Fitting a nanobody to the strands of a WD40 repeat

A surface built from short β-strands and loops poses a mixed chemical problem. Greasy side chains lie beside charged ones and beside backbone groups that need hydrogen bonds, so a binder has to cover the first without leaving the others buried and unpaired. Here that surface belongs to a WD40 repeat domain-containing protein from an unclassified Nostoc, and the sequence may be just one domain of it.

The target sequence is: MWDSIESLAISPDGKILICGNYDGTIKLWSLEQGKLLHTWRDGSSSVLGLALSRDGKTLASSNEDSTIHIWQFK

The binder is a nanobody of 122 residues, starting from: QVQLVESGGGLVQAGASLRLSCAASGSSLSSSNVVMGWYRQAPGKQRELVAAITFERGRSNYADSVKGRFTISRDRAKNMVYLQMNSLKPEDTAVYYCNFRLFEGDEVEESWGQGTQVTVSS

The structures and binding effects described here come from prediction, so they are plausible guesses that no experiment has measured. Numbering runs sequentially along each chain and follows no antibody scheme. Each candidate is built on and compared with the template, meaning the best design so far, and every substitution is in the nanobody.

We begin with I to L at position 53 and F to D at position 103. I53, in CDR2, only grazes target L8, while F103, in CDR3, sits among target I5, L17, W29 and L31. Predicted binding is greatly reduced, and no reliable complex emerges. Putting a carboxylate into that oily cluster is the likely cost, although the two changes are not separated.

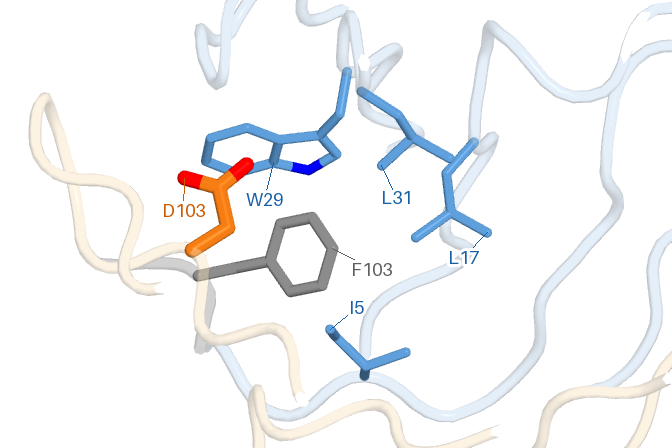
F to D at position 103, overlaid on the template's pose near target I5, L17, W29 and L31, with the old side chain gray, the new one orange and target residues blue. These views use one predicted model apiece and draw its polar contacts as dashes; the text counts only contacts that most of the models share.

Next come T to L at position 54 and V to I at position 108. T54 in CDR2 touches target I5 and L8, and V108 in CDR3 lies against target W29 and G34, pairing backbone to backbone with the latter. Predicted binding is improved, and this becomes the template. L54 now meets target I5 and E6, while I108 keeps the valine's contacts and reaches target L31. Both add nonpolar surface, and either could be responsible.

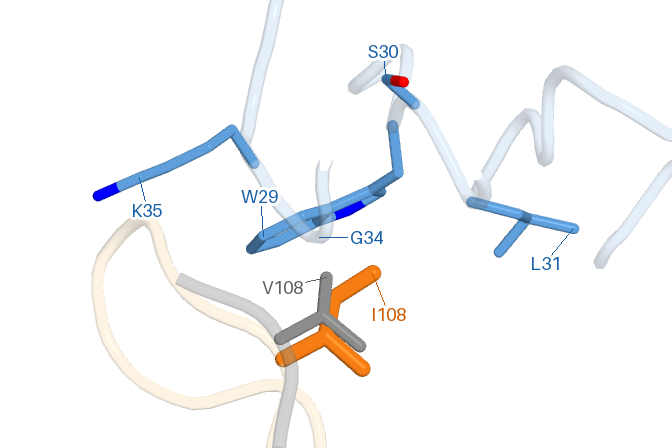
V to I at position 108, beside target W29, L31 and G34.

Now take L to W at position 54 with E to Y at position 107. L54 rests on target I5 and E6, and E107 in CDR3 forms a salt bridge with target K35. The pair is computed to be strongly unfavorable, leaving the binder without a dependable placement. The indole may be too large for its space, but the lost charge pair is also a suspect at this point.

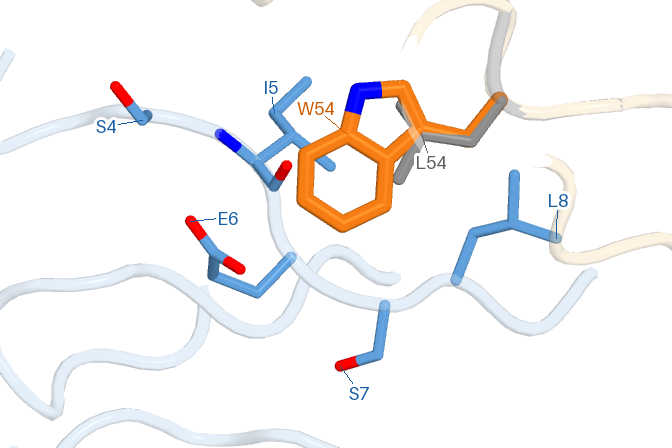
L to W at position 54, overlaid on the template's pose near target I5, E6 and L8.

Another candidate combines N to I at position 33 and D to Y at position 106. N33 in CDR1 touches target I5 and hydrogen-bonds to its backbone; D106 in CDR3 leans on target L36 and shares a main-chain hydrogen bond with it. This is expected to hurt badly, and no convincing pose forms. Isoleucine cannot reproduce an amide's hydrogen bond, and tyrosine might disturb the backbone pairing, so the blame stays unassigned.

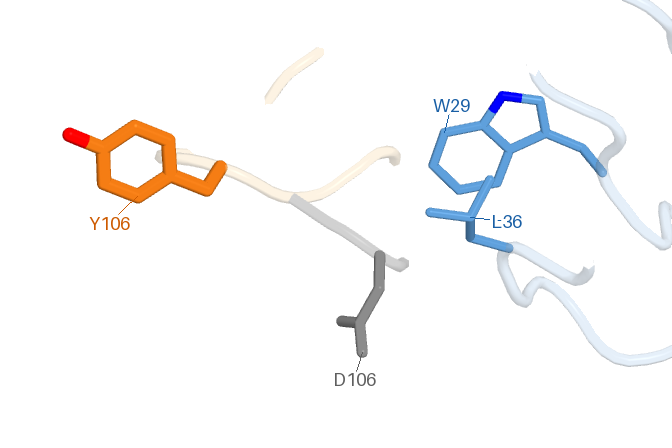
D to Y at position 106, overlaid on the template's pose near target W29 and L36.

F to M at position 103 replaces the ring nestled among target I5, L17, W29 and L31. Predicted binding is essentially unchanged, and the template stays. Methionine retains all but L31, and binder V35 slips off target L8. A long, flexible hydrophobe can apparently stand in for the aromatic ring.

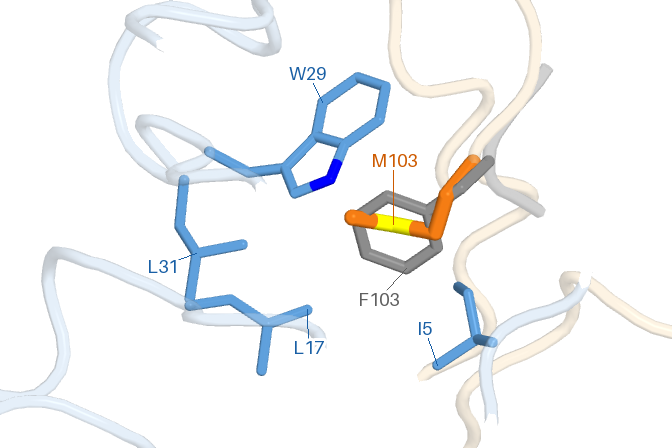
F to M at position 103, among target I5, L17, W29 and L31.

E to K at position 107 reverses the charge that pairs with target K35. The change is computed to be about neutral, so the glutamate is kept. The lysine makes no salt bridge and only brushes target W29 and G34. That bridge seems to be worth little, perhaps because water competes well for both charges.

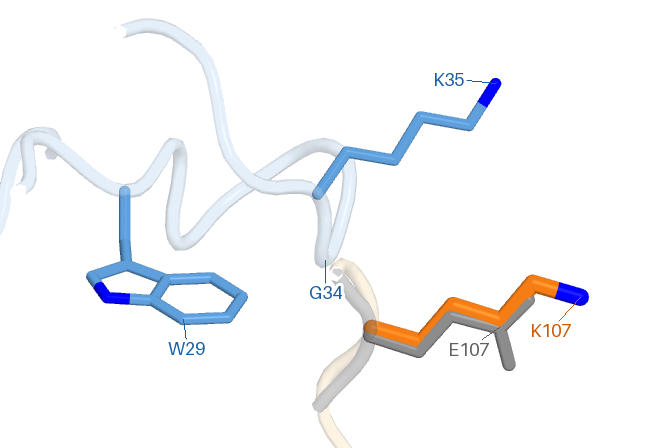
E to K at position 107, near target W29, G34 and K35.

Then come D to F at position 106 and I to W at position 108. D106 pairs with the backbone of target L36, and I108 with that of target G34 while covering W29 and L31. Predicted binding is sharply reduced. The rings still touch these residues, but both main-chain hydrogen bonds disappear, and binder R101 and F103 lose target L31. Despite new CDR2 contacts, the added bulk probably pries CDR3 away from the target strand.

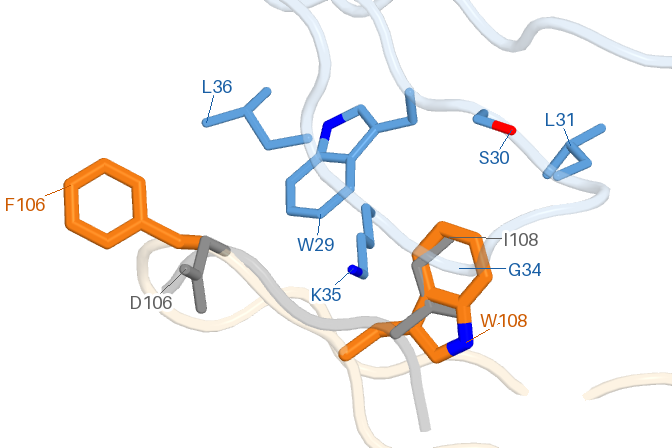
I to W at position 108 and D to F at position 106, along target W29, L31, G34 and L36.

Consider S to G at position 28 with S to I at position 60. S28 in CDR1 has no lasting contact, and S60 in CDR2 just skims target L8. The combination is computed to be favorable and becomes the template. Neither new residue gains a contact. Elsewhere, binder N33 hydrogen-bonds to the backbone of target D3, V35 reaches target L17, and N61 leaves target L8. The effect may be indirect, through loop shape, since the substituted residues' contacts do not explain it.

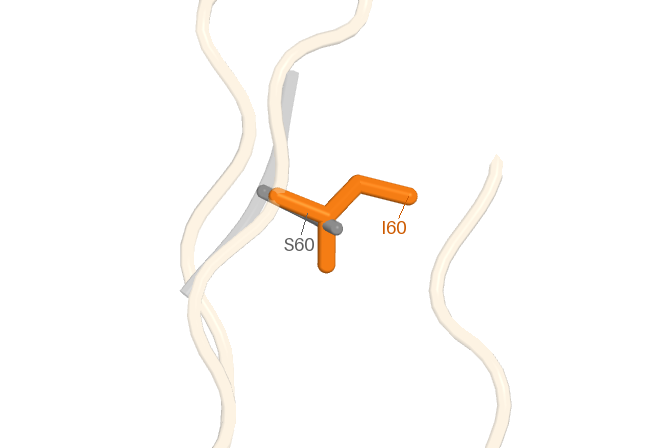
S to I at position 60, with no target residue close enough to be drawn.

E to Y at position 107, this time alone, removes the partner of target K35. Predicted binding is about the same, and the template holds. The tyrosine lies against that lysine, plausibly trading a charge pair for packing. This points to W54 as the likelier problem in the earlier pairing.

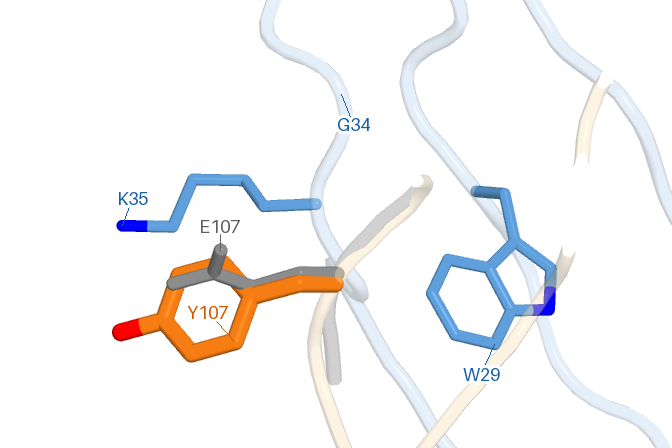
E to Y at position 107, near target W29, G34 and K35.

The next pair is L to F at position 54 and F to G at position 103. L54 contacts target I5 and E6, and F103 now covers target I5, L17 and W29. The result is computed to be very unfavorable, with no trustworthy docking. Glycine would leave the hydrophobic cluster uncovered, which could be enough, so we learn little about phenylalanine at 54.

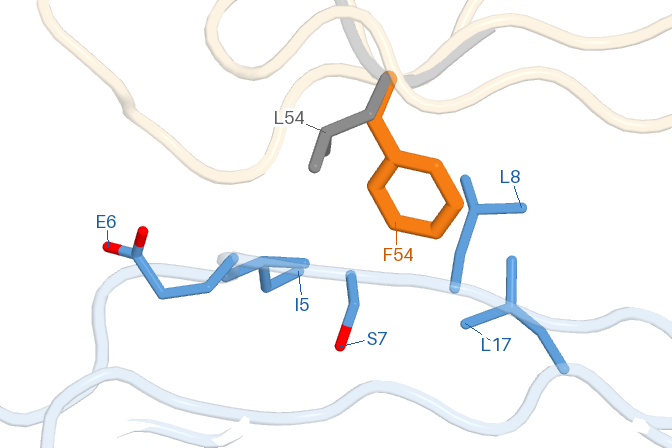
L to F at position 54, overlaid on the template's pose near target I5, E6 and L8.

S to T at position 32 comes with R to Q at position 57. S32 in CDR1 lightly touches target S4, while R57 in CDR2 lies along target E6 and forms a salt bridge to it. Together they are expected to hurt. T32 only grazes target M1 and S4, and Q57 hydrogen-bonds to the backbone of target I5. Losing the E6 pairing is the more plausible cause.

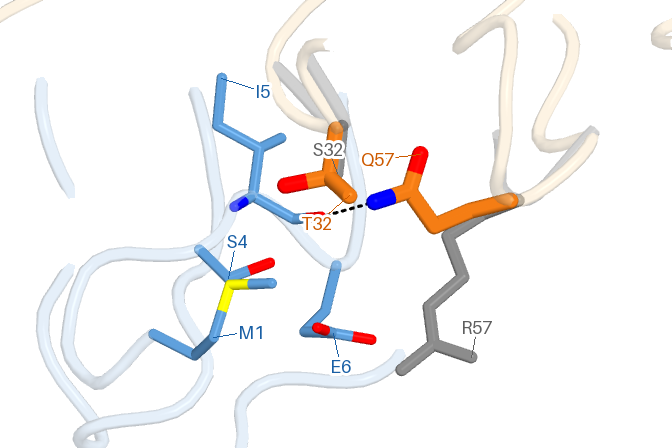
R to Q at position 57 and S to T at position 32, near target M1, S4, I5 and E6.

R to L at position 57 alters only that partner of target E6. Predicted binding is greatly reduced, and the binder finds no settled position. Leucine offers neither the arginine's charge nor the glutamine's hydrogen bond, so it probably leaves a polar patch unsatisfied.

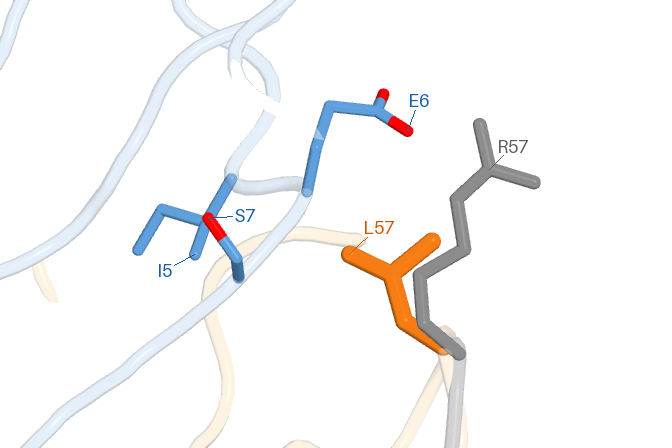
R to L at position 57, overlaid on the template's pose near target I5, E6 and S7.

F to I at position 103 changes the residue spanning target I5, L17 and W29. This is computed to be unfavorable. Isoleucine keeps I5 and W29 but misses L17; binder V35 also loses target L17, and I108 loses target L31, although L54 picks up target L8. Since methionine is tolerated, reach seems to matter here as well as hydrophobicity.

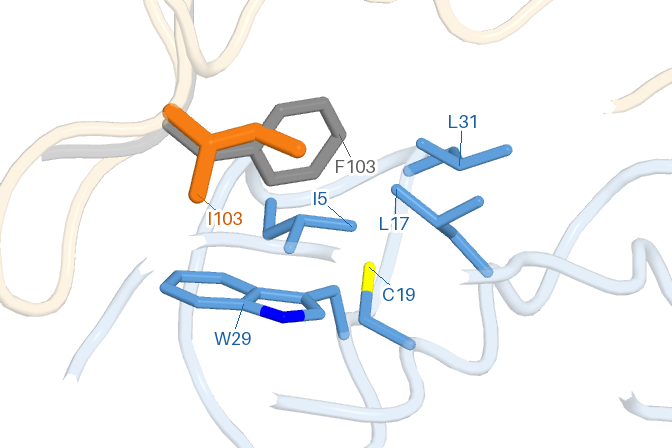
F to I at position 103, among target I5, L17, W29 and L31.

With E to W at position 107, the salt bridge to target K35 is again removed. Predicted binding is practically unchanged, and the glutamate remains. The indole rests on that lysine, much as tyrosine does, suggesting a position with plenty of room and little influence.

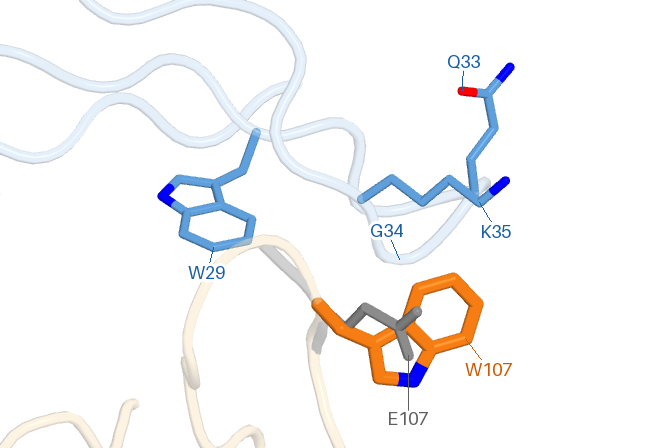
E to W at position 107, near target W29, G34 and K35.

Now we have L to V at position 54 and I to M at position 108. L54 touches target I5 and E6, and I108 touches target W29, L31 and G34. Predicted binding is reduced. V54 exchanges E6 for target L8, while M108 preserves the isoleucine's contacts and backbone bond. Binder N33 loses its bond to target D3, and other contacts shuffle. A shorter side chain at 54 or a floppier one at 108 could each loosen the fit.

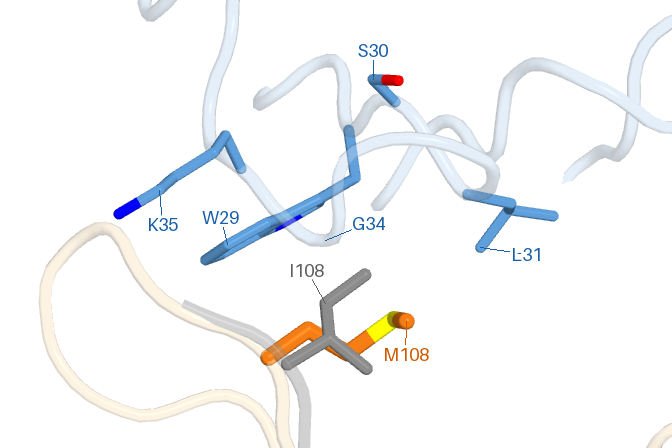
I to M at position 108, beside target W29, L31 and G34.

R to K at position 59 is paired with D to L at position 106. R59 in CDR2 hydrogen-bonds to the backbones of target E6 and L48, and D106 both touches target L36 and bonds to its backbone. The pair is expected to hurt. All these hydrogen bonds survive, but L106 no longer packs against L36. That loss may contribute, though the contacts give no clear explanation.

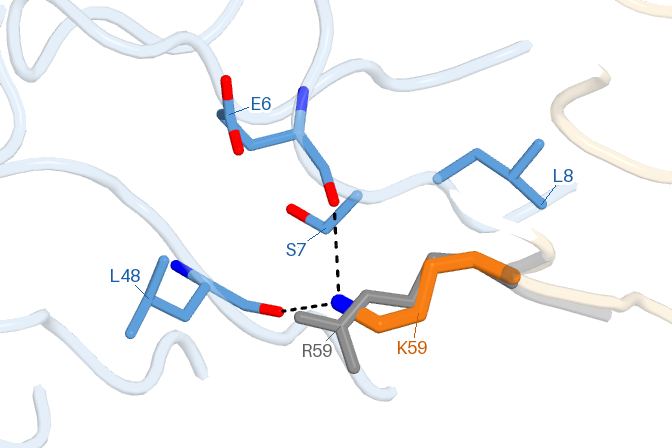
R to K at position 59, near target E6, S7, L8 and L48.

N to V at position 61 replaces a CDR2 amide that rests on target I10. The substitution is expected to help and is carried forward. Valine spans target L8, A9 and I10, and binder L54 regains target L8. A small, branched hydrophobe probably suits this nonpolar stretch well enough to outweigh the loss of binder V35's contact with target L17 and of binder D64's salt bridge to target R54.

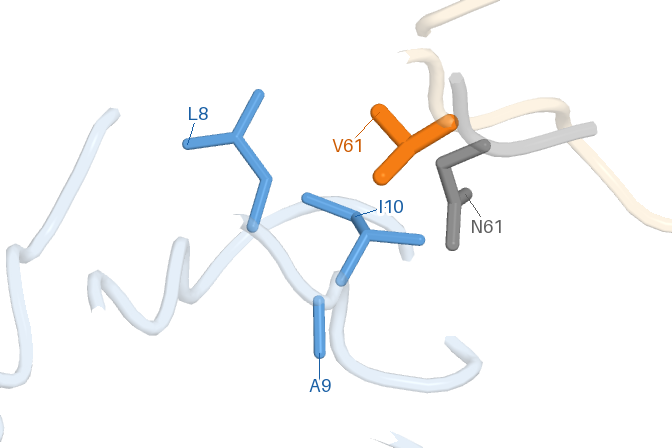
N to V at position 61, against target L8, A9 and I10.

That candidate is the best overall, with a confidently modelled interface and predicted binding much improved over the start. It carries G28, L54, I60, V61 and I108.

Its sequence is: QVQLVESGGGLVQAGASLRLSCAASGSGLSSSNVVMGWYRQAPGKQRELVAAILFERGRIVYADSVKGRFTISRDRAKNMVYLQMNSLKPEDTAVYYCNFRLFEGDEIEESWGQGTQVTVSS

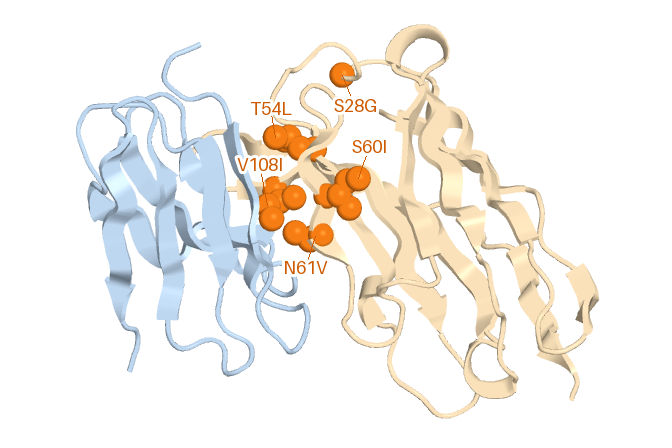
The final complex, with the target pale blue, the binder pale orange and side chains that differ from the start as orange spheres.

The predictions favor a binder that covers this target's nonpolar patches with well-sized side chains. Position 103 needs a long hydrophobe, phenylalanine or methionine, for the cluster of target I5, L17 and W29, where isoleucine appears to fall short. Valine suits position 61, over target L8 to I10. Leucine at 54 and isoleucine at 108 do well together, though their separate contributions are unknown, as are those of G28 and I60.

Around that packing, the predictions favor arginine at 57 against target E6 and, less certainly, keeping N33 and R59 for their bonds to the target backbone. Binder positions 106 and 108 should stay paired with the main chain of target L36 and G34, while 107 accepts either charge or a large ring. The things to avoid are a nonpolar residue at 57 and, judging from paired substitutions only, aspartate or glycine at 103 and bulky aromatics at 54, 106 and 108.